Side-chain swaps in a minibinder designed against a Pseudomonas LprI-like protein

The target was the lysozyme inhibitor LprI-like N-terminal domain-containing protein from Pseudomonas.

Target sequence: MRHLALLLLGLCMAISAAESEDPCQQGSAMAANLCHGPAWQAAEDELQRSYDRLLSHFKEYEPELVVELRDAQRSWIRQREQSCSLYARSRVQGSPWTGFWAAQCMAEQARARAAWLKTMLEDEL

Starting binder sequence: MSDEELEFFLFMAALKFRAAFGPAESDDDVDEEFLDEFINQVKAYVKKNGVDSLYDILEAIKEQKKKNPSNKKAYEYLEKIIEKLIEEAKKQ

The predicted pose of the binder on its target:
Amino acid sequence: MRHLALLLLGLCMAISAAESEDPCQQGSAMAANLCHGPAWQAAEDELQRSYDRLLSHFKEYEPELVVELRDAQRSWIRQREQSCSLYARSRVQGSPWTGFWAAQCMAEQARARAAWLKTMLEDEL
Amino acid sequence: MSDEELEFFLFMAALKFRAAFGPAESDDDVDEEFLDEFINQVKAYVKKNGVDSLYDILEAIKEQKKKNPSNKKAYEYLEKIIEKLIEEAKKQ
């Protein structure tokens, strides 16, 4: 363990990378995709939970807003797809890494949307 | 296409359909654009790998469904799409 840590220190960037070094720092896009999959799943789970909580609140207390929330969420899902396709292609085209960047973008936007939906619910309470 | 590429494709398709189902008013209320994109990618895969590869895709979906039960509804939807494509291929 100590000898391995010293070898990583000898690589100079390894100290910071050792704390951020996770099984997902892979040399191929497919390996990175497989490794990041659980984080992408978790982001989508949080998005769905945040949406469901706000939807449930509107159904009970502000039913006139239910259709508007559903429409806004459907439009946002389409917009996310377009935005993340654009982002990924702006990073690289004709590469397996294009898919990775699109998936990373989708997850980051899901986290941001989930946070926004949570804030809206908190302001209602 | 490698087995890893197929697994990534199917996993991402499941996440996209799961997101689309969230604001849907019914279980089958899915934006047609997502369905068309999935079918086009499957057809491209089949064109490259032969019609029997539809069975490989179906088996891969079933395996992922076992590994990711929270995505069960999305994988079942993908299974129905592939089963329909298999039936269409049999009519040739």
């Amino acid at each position: 363990m100590r000898h391995l840590a010293l070898l990583l220190l000898g690589l100079c960037m390894a100290i910071s990378a050792a704390e951020s070094e996770d099984p997902c720092q892979q040399g191929s896009a497919m390996a990175a995709n497989l490794c990041h999959g659980p984080a992408w799943q978790a982001a989508e789970d949080e998005l769905q939970r945040s949406y469901d909580r706000l939807l449930s609140h509107f159904k009970e207390y502000e039913p006139e807003l239910v259709v508007e929330l559903r429409d806004a969420q459907r439009s946002w899902i389409r917009q996310r797809e377009q935005s993340c396709s654009l982002y990924a292609r702006s990073r690289v085209q004709g590469s397996p890494w294009t898919g990775f960047w699109a998936a990373q973008c989708m997850a980051e936007q899901a986290r941001a949307r989930a946070a926004w939906l949570k804030t809206m619910l908190e302001d209602e309470l | 296409m490698s087995d890893e590429e197929l697994e990534f494709f199917l996993f991402m398709a499941a996440l996209k359909f799961r997101a689309a189902f969230g604001p849907a008013e019914s279980d089958d209320d899915v934006d047609e654009e997502f369905l068309d994109e999935f079918i086009n990618q499957v057809k491209a895969y089949v064109k490259k790998n032969g019609v029997d590869s539809l069975y490989d895709i179906l088996e891969a979906i079933k395996e992922q469904k076992k590994k990711n039960p929270s995505n069960k509804k999305a994988y079942e939807y993908l299974e129905k799409i592939i089963e329909k494509l298999i039936e269409e291929a049999k009519k040739q």

All structures and binding effects described here were predicted by computation, and none was measured.

(1) The binder swaps Glu4Ala/Ala20Arg/Gly22Ala/Phe34Val were made in the starting design. Phe34, in helix 2, had rested against target Ile77 and Glu81. In helix 1, Glu4 had only grazed target Met30 and Leu34, Ala20 Ile77, and Gly22 Gln48 and Tyr51. The variant was predicted to be severely damaging, and the starting design remained the best design so far. No reliable complex was obtained, so the loss could not be traced to one swap.

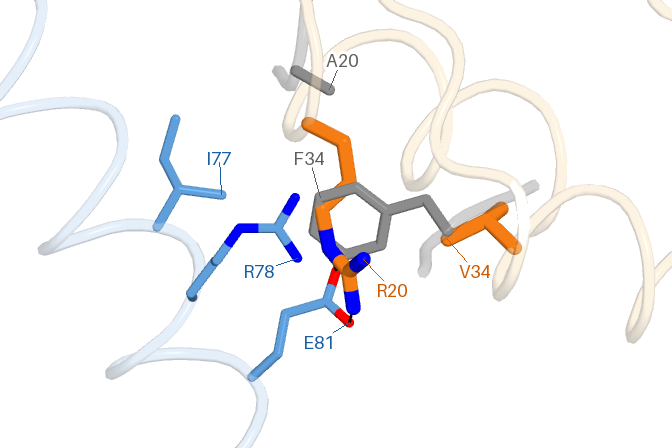
Binder swaps Ala20Arg and Phe34Val with target Ile77, Arg78 and Glu81; in close-ups, old side chains are gray, new ones orange and target residues blue. These views use one predicted model apiece and draw its polar contacts as dashes; only those that persist from model to model count as bonds in the text.

(2) Lys16Tyr/Asn71Gln changed two polar contacts. Lys16, in helix 1, had formed a salt bridge with target Glu81 and lain against Met106, while loop residue Asn71 had hydrogen-bonded to target Gln41. The variant was predicted to bind more weakly and was discarded. The binder shifted: Tyr16 met target Met106 and the N-terminal Leu4 and Leu7, and Gln71 only brushed Gln41. The new hydrophobic contacts apparently did not make up for the lost polar pairs.

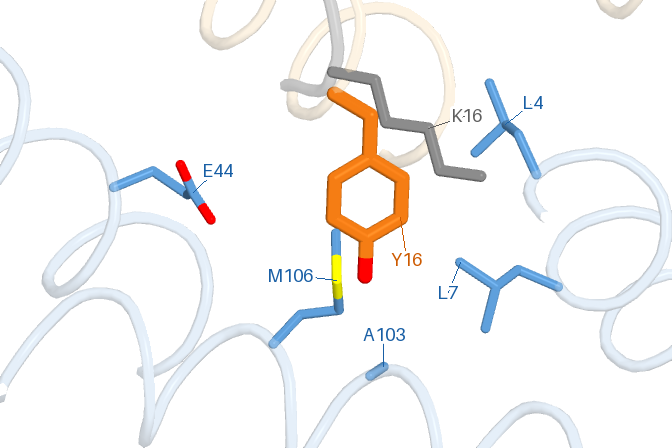
Lys16Tyr with target Leu4, Leu7 and Met106, the old binder superimposed on the new pose.

(3) The next variant carried Ala19Asn/Pro23Ser/Ser70Asp/Ala74Phe. Pro23, in the loop after helix 1, had nestled against target Arg70, Gln73, Arg74 and Ile77. Ala19 had lightly touched target Glu44, Ile77 and Arg80, Ser70 had grazed Gln41, and Ala74 had no lasting partner. The predicted effect was negative, and the swaps were dropped. Asn19 hydrogen-bonded to target Gln48 and Gln73, and Ser23 met Tyr51 and made a backbone hydrogen bond to Arg70; Asp70 and Phe74 stayed clear of the target. Losing the proline's broad contact, along with the packing of binder Phe8 and Met12 against target Trp40, may have outweighed the added bonds.

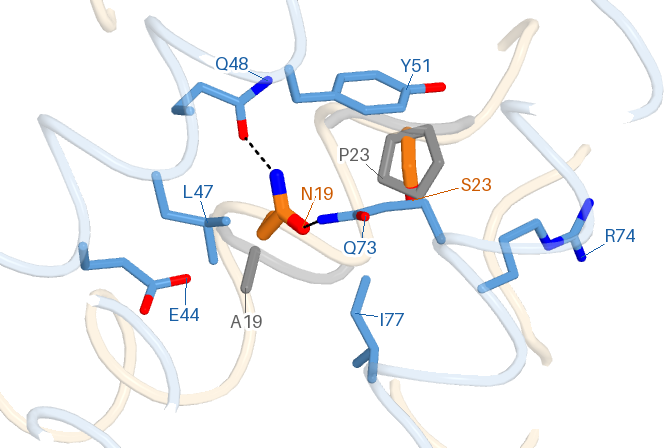
Pro23Ser and Ala19Asn with target Gln48, Tyr51, Gln73 and Ile77.

(4) Lys16Glu/Phe34Tyr altered two binder residues that had touched target Glu81, the lysine through its salt bridge and the phenylalanine by packing. The calculation disfavored the pair, which was not kept. Tyr34 still lay against target Ile77, but Glu16 placed a negative charge near Glu81. Turning an attraction into a repulsion was the likeliest cause.

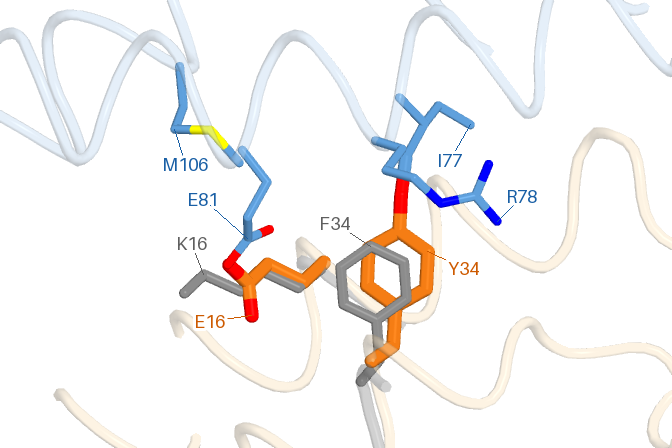
Phe34Tyr and Lys16Glu with target Ile77, Glu81 and Met106.

(5) Glu4His/Glu7Ile/Lys16Tyr/Ala19Glu lay entirely in helix 1. Of the old residues, only Lys16 had engaged the target firmly, at Glu81 and Met106. The variant was predicted to bind much more weakly and was rejected. Its position on the target was uncertain, but it had lost the Lys16 salt bridge and introduced an acid at a site close to target Glu44, either of which could have contributed.

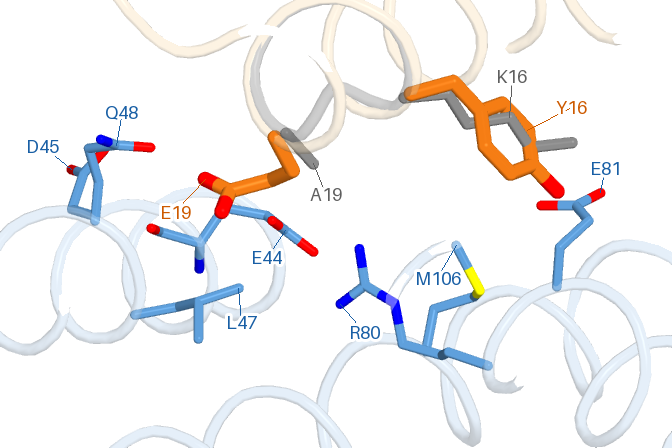
Lys16Tyr and Ala19Glu with target Glu44, Arg80, Glu81 and Met106, the variant superimposed on the earlier design's pose.

(6) Phe11Lys/Pro23Asn replaced the helix 1 ring that had covered target Gly37 and the proline that had sat beside target Arg70, Gln73, Arg74 and Ile77. The predicted effect was strongly negative, and neither swap was retained. No dependable binding mode emerged. A glycine leaves a flat patch on a helix, which presumably suited an aromatic ring better than a charged chain, although the proline's removal could equally have been responsible.

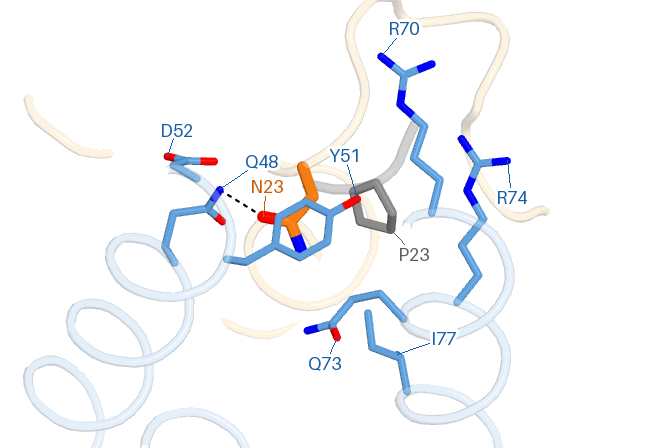
Pro23Asn with target Arg70, Gln73, Arg74 and Ile77.

(7) Phe8Leu/Leu15Ile exchanged two hydrophobic residues of helix 1. Phe8 had contacted target Met30, Asn33, Trp40 and Gly99, and Leu15 had contacted Trp40, Gln41 and Glu44. The swaps were predicted to be tolerated, but brought no gain and were not adopted. Leu8 kept the old partners except Met30, and Ile15 kept only Glu44. Binder Phe11 now met target Trp40, while binder Met12 left it for Met106. This face seemed able to repack as long as it stayed hydrophobic.

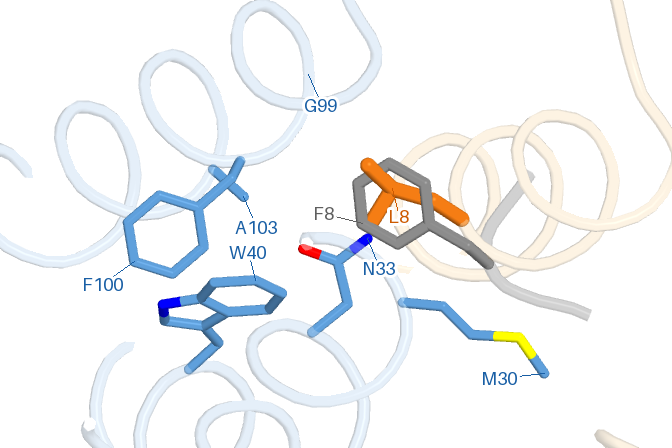
Phe8Leu with target Met30, Asn33, Trp40 and Gly99.

(8) Phe8Gln/Pro23Tyr acted on opposite ends of the interface, where Phe8 had lain by target Met30 and Trp40, and Pro23 by target Arg70 and Arg74, among others. The calculation strongly disfavored this variant, and it was set aside. Gln8 hydrogen-bonded to target Asn33 and the Pro96 backbone. Tyr23 spread over target Leu47, Gln48, Tyr51, Gln73 and Ile77 but left both arginines. Since leucine had been tolerated at position 8, the polar side chain may have been costly, as may the loss of the proline's rigidity.

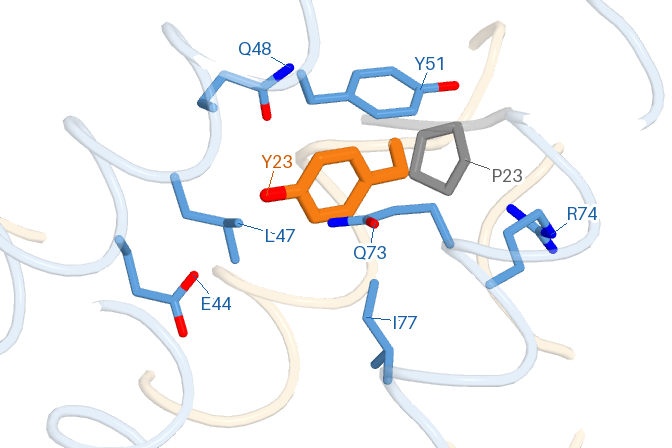
Pro23Tyr with target Leu47, Gln48, Tyr51, Gln73 and Ile77.

(9) In Ala19Lys/Phe34His, the alanine had been loosely bordered by target Glu44, Ile77 and Arg80, and the phenylalanine had leaned on target Ile77 and Glu81. Much weaker binding was predicted, so the starting design stood. The complex could not be modelled with confidence. Lysine may have been too long for the space at position 19, or histidine too polar beside Ile77.

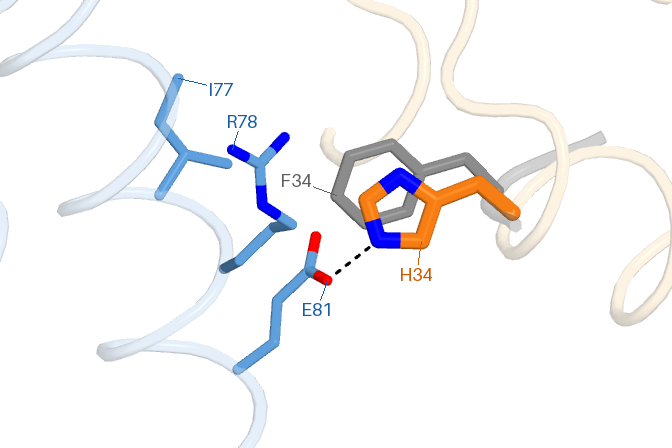
Phe34His with target Ile77, Arg78 and Glu81.

(10) Glu5Arg/Phe11Tyr/Gly22Glu/Glu37Ser followed. Binder Glu5 had rested on target Met30 and Phe11 on Gly37, Gly22 had skimmed Gln48 and Tyr51, and binder Glu37 had sat near the like-charged target Glu81. The set was predicted to be highly damaging and was discarded. Any relief from removing that repulsion was evidently insufficient, and without a trustworthy structure the cause remained open.

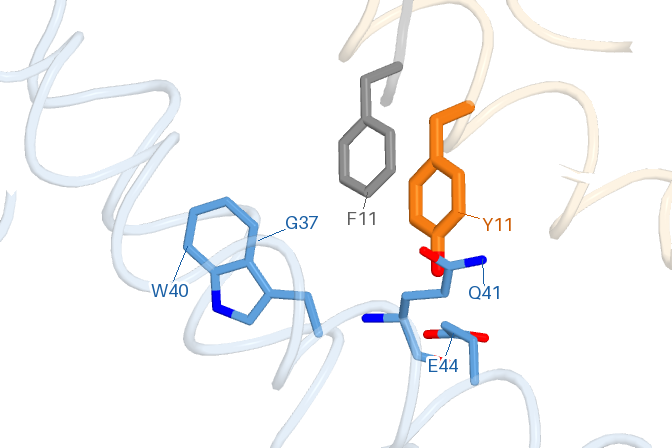
Phe11Tyr with target Gly37, Trp40, Gln41 and Glu44.

(11) Pro23Thr/Ala24Ser/Glu25Asp/Gln64Glu mainly rewrote the loop after helix 1. Beside Pro23, Ala24 had grazed target Arg74 and Glu25 had lain against target Arg70; Gln64, in helix 3, had no steady partner. The predicted effect was large and negative, and nothing was carried forward. Yet Thr23 hydrogen-bonded to target Arg74, Asp25 formed a salt bridge with Arg70, and Ser24 and Glu64 changed little. These contacts did not explain the result. A loop made more flexible by losing its proline was one possibility.

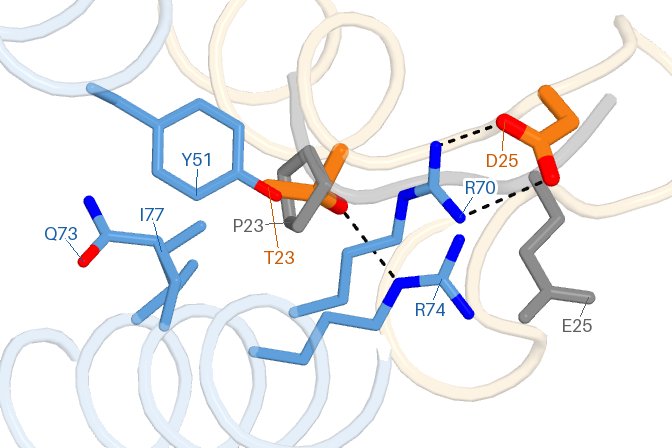
Pro23Thr and Glu25Asp with target Tyr51, Arg70, Gln73 and Arg74.

(12) Glu5Asp/Arg18Leu/Ala24Leu/Ser70Val included helix 1 residue Arg18, which had formed a salt bridge with target Asp45. Glu5 had contacted target Met30, and Ala24 and Ser70 had only brushed Arg74 and Gln41, respectively. The calculation weighed heavily against the variant, which was dropped. No convincing complex was found, and the lost salt bridge could not be separated from the other changes.

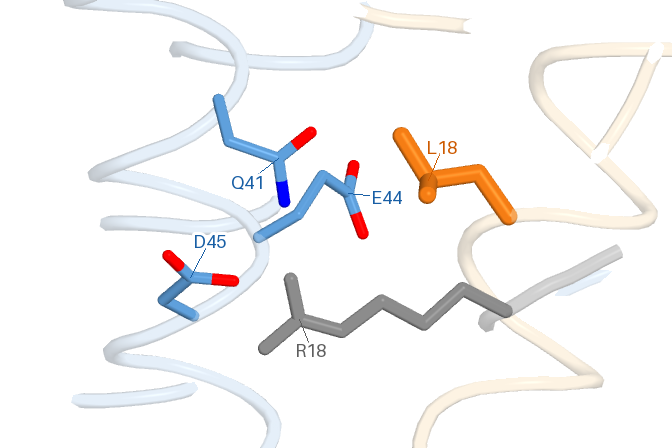
Arg18Leu with target Gln41, Glu44 and Asp45.

(13) Arg18Leu/Ala19Met/Glu25Ile/Glu37Asn again replaced the partner of target Asp45. Ala19 had sat lightly by target Ile77, Glu25 against Arg70, and Glu37 near Glu81. This variant was predicted to bind far more weakly and was not kept. Its placement was unresolved. Crowding at position 19 and the loss of an acid beside the target's arginines were both plausible contributors.

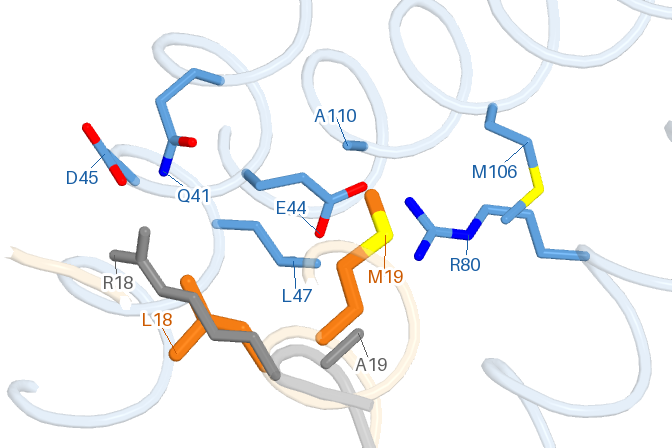
Ala19Met and Arg18Leu with target Glu44, Asp45, Leu47 and Arg80, the variant superimposed on the earlier design's pose.

(14) Leu15His/Arg18His/Glu25Tyr/Asp31Tyr spanned helix 1 and the following loop. Leu15 had touched target Trp40, Gln41 and Glu44, Glu25 had touched Arg70, and Arg18 and Asp31 had formed salt bridges with target Asp45 and Arg78, respectively. The swaps were predicted to be very damaging and were rejected. The binder moved, bringing His15 to target Ala103 and Met106 and His18 to Gln41, Glu44 and Gln48, while neither tyrosine held a contact. Removing charge pairs and a central hydrophobic residue together probably undid the original alignment.

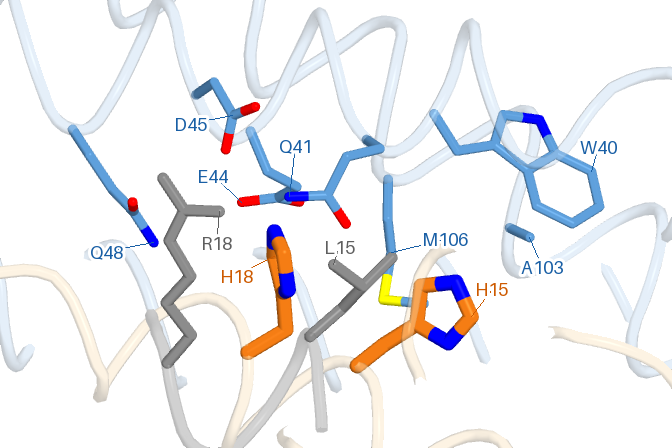
Arg18His and Leu15His with target Trp40, Gln41, Asp45, Ala103 and Met106.

(15) Leu15Arg/Pro23Asn replaced the leucine beside target Trp40 and the proline beside target Ile77. Its predicted effect was sharply negative, leaving the starting design in place. No well-defined complex resulted. Both variants containing Asn23 had now fared badly, but each had also put a charge on the hydrophobic face of helix 1, so neither isolated the cause.

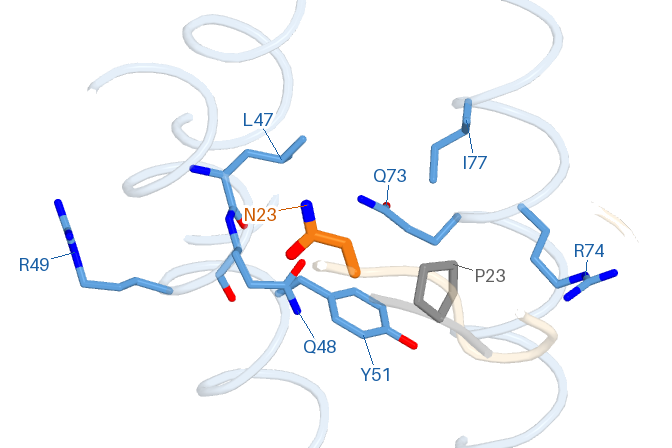
Pro23Asn with target Tyr51, Gln73, Arg74 and Ile77, the variant superimposed on the earlier design's pose.

(16) Arg18Leu/Gly22Met/Phe34Met/Lys66Glu was examined next. Arg18 had paired with target Asp45, Gly22 had skimmed Gln48 and Tyr51, Phe34 had rested on Ile77 and Glu81, and Lys66 had no stable contact. The combination was predicted to be tolerated, about level with the best design so far, and was not adopted. Met22 reached from the end of helix 1 to target Leu47, Gln48, Tyr51 and Gln73. Leu18 and Met34 made only faint contacts, and Glu66 none. The Arg18 salt bridge was thus not indispensable, perhaps because the new packing offset its loss.

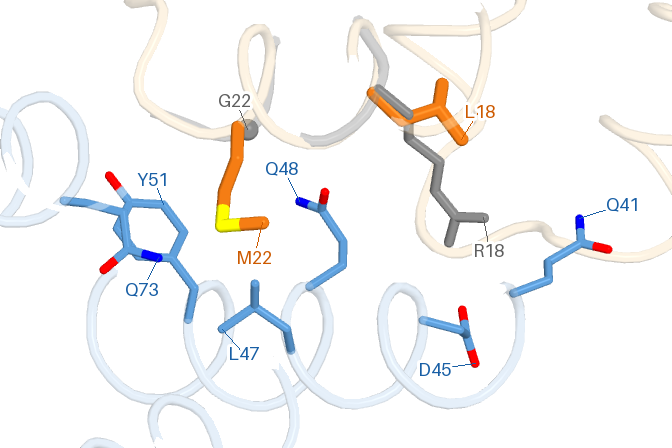
Gly22Met and Arg18Leu with target Asp45, Leu47, Gln48, Tyr51 and Gln73.

(17) Arg18Ile/Glu25Thr replaced the binder residues that had met target Asp45 and Arg70, respectively. The pair was strongly disfavored by the calculation and was discarded. The model gave no reliable arrangement of the two chains. Here the salt bridge was removed with no methionine at position 22 to compensate, although the loss of Glu25 or the poorer helix propensity of isoleucine may also have mattered.

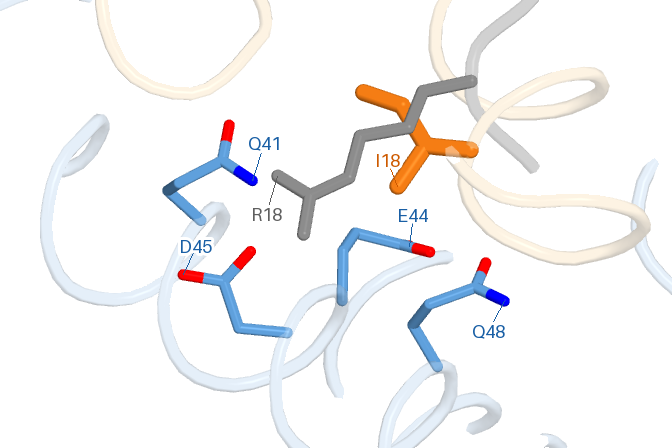
Arg18Ile with target Gln41, Glu44, Asp45 and Gln48.

(18) In Phe34Met/Ser70Lys, the phenylalanine had lain against target Ile77 and Glu81, and the loop serine had just reached target Gln41. The variant was predicted to be advantageous and became the best design so far. Lys70 formed a salt bridge with target Asp45, binder Arg18 gained a hydrogen bond to target Gln48, and Met34 touched its neighbors only lightly. The added positive charge at an acidic patch was the likelier source of the gain, though the swaps were not tested separately.

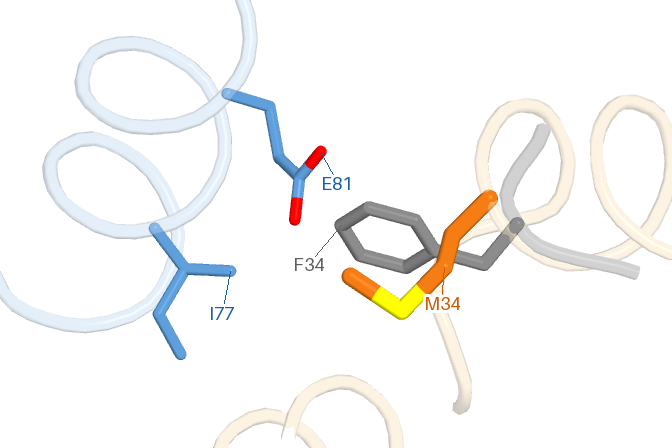
Phe34Met with target Ile77 and Glu81.

(19) Gly22Met/Glu33Ala/Lys48Glu/Asn71Asp was added to the design carrying Met34 and Lys70. Gly22 had grazed target Tyr51, Asn71 had hydrogen-bonded to target Gln41, and Glu33 and Lys48, in helix 2, had no lasting partners. The variant was predicted to bind more tightly and became the best design so far. Met22 again settled against target Leu47, Gln48, Tyr51 and Gln73, this time with Arg18 retained, and binder Phe8 and Ala19 gained contacts with target Ala103 and Ile77, respectively. Ala33 and Glu48 stayed off the target, and the hydrogen bonds from binder positions 71 and 18 to target Gln41 and Gln48 were lost. Filling the space beside the glycine with a flexible hydrophobic chain offered the simplest explanation, but this swap was never isolated.

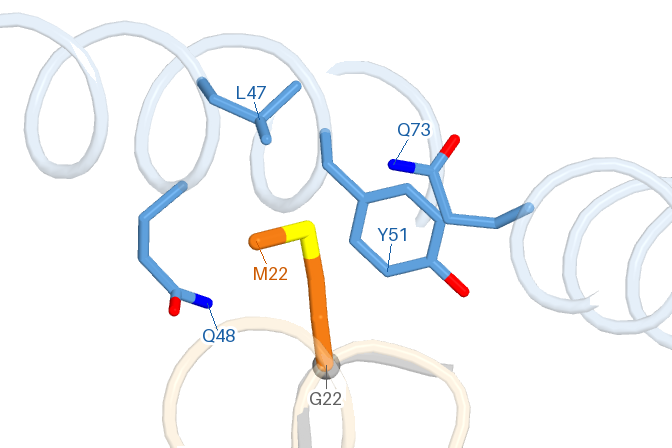
Gly22Met with target Leu47, Gln48, Tyr51 and Gln73.

Variant 19 was the best design overall. It carried Gly22Met/Glu33Ala/Phe34Met/Lys48Glu/Ser70Lys/Asn71Asp, had a confidently modelled interface, and was predicted to bind much more tightly than the starting design.

Final binder sequence: MSDEELEFFLFMAALKFRAAFMPAESDDDVDEAMLDEFINQVKAYVKENGVDSLYDILEAIKEQKKKNPKDKKAYEYLEKIIEKLIEEAKKQ

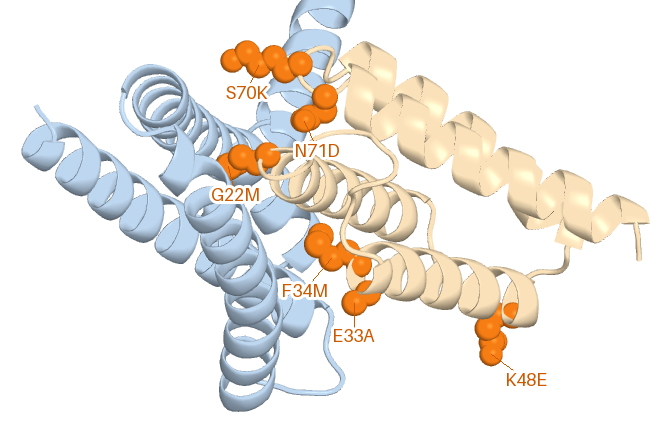
The final complex, with the target pale blue, the binder pale orange and side chains that differ from the start shown as orange spheres.

The predictions favored a hydrophobic face on binder helix 1, with Phe8, Phe11, Met12 and Leu15 covering the target surface around Met30, Gly37, Trp40 and Ala103. Leucine at position 8 with isoleucine at 15 was tolerated. At the end of this helix, they favored methionine at position 22 against target Leu47 and Tyr51, followed by Pro23 against target Arg70, Gln73, Arg74 and Ile77. Around this core, the preferred design matched the target's charges: binder Lys16 with target Glu81, binder Arg18 and Lys70 with target Asp45, and binder Glu25, Asp29 and Asp31 with target Arg70, Arg74 and Arg78, respectively. Position 34 did not need an aromatic ring, since methionine served.

The predictions disfavored every variant that replaced Pro23, Lys16 or Glu25, enlarged Ala19, or put a more polar side chain at position 8, 11 or 15. Because these swaps always came with others, they are cautions rather than separate rules. New hydrogen bonds did not rescue variants that had given up the original packing, whereas the favored variants added contacts at the edges and left the hydrophobic face and its salt bridges intact.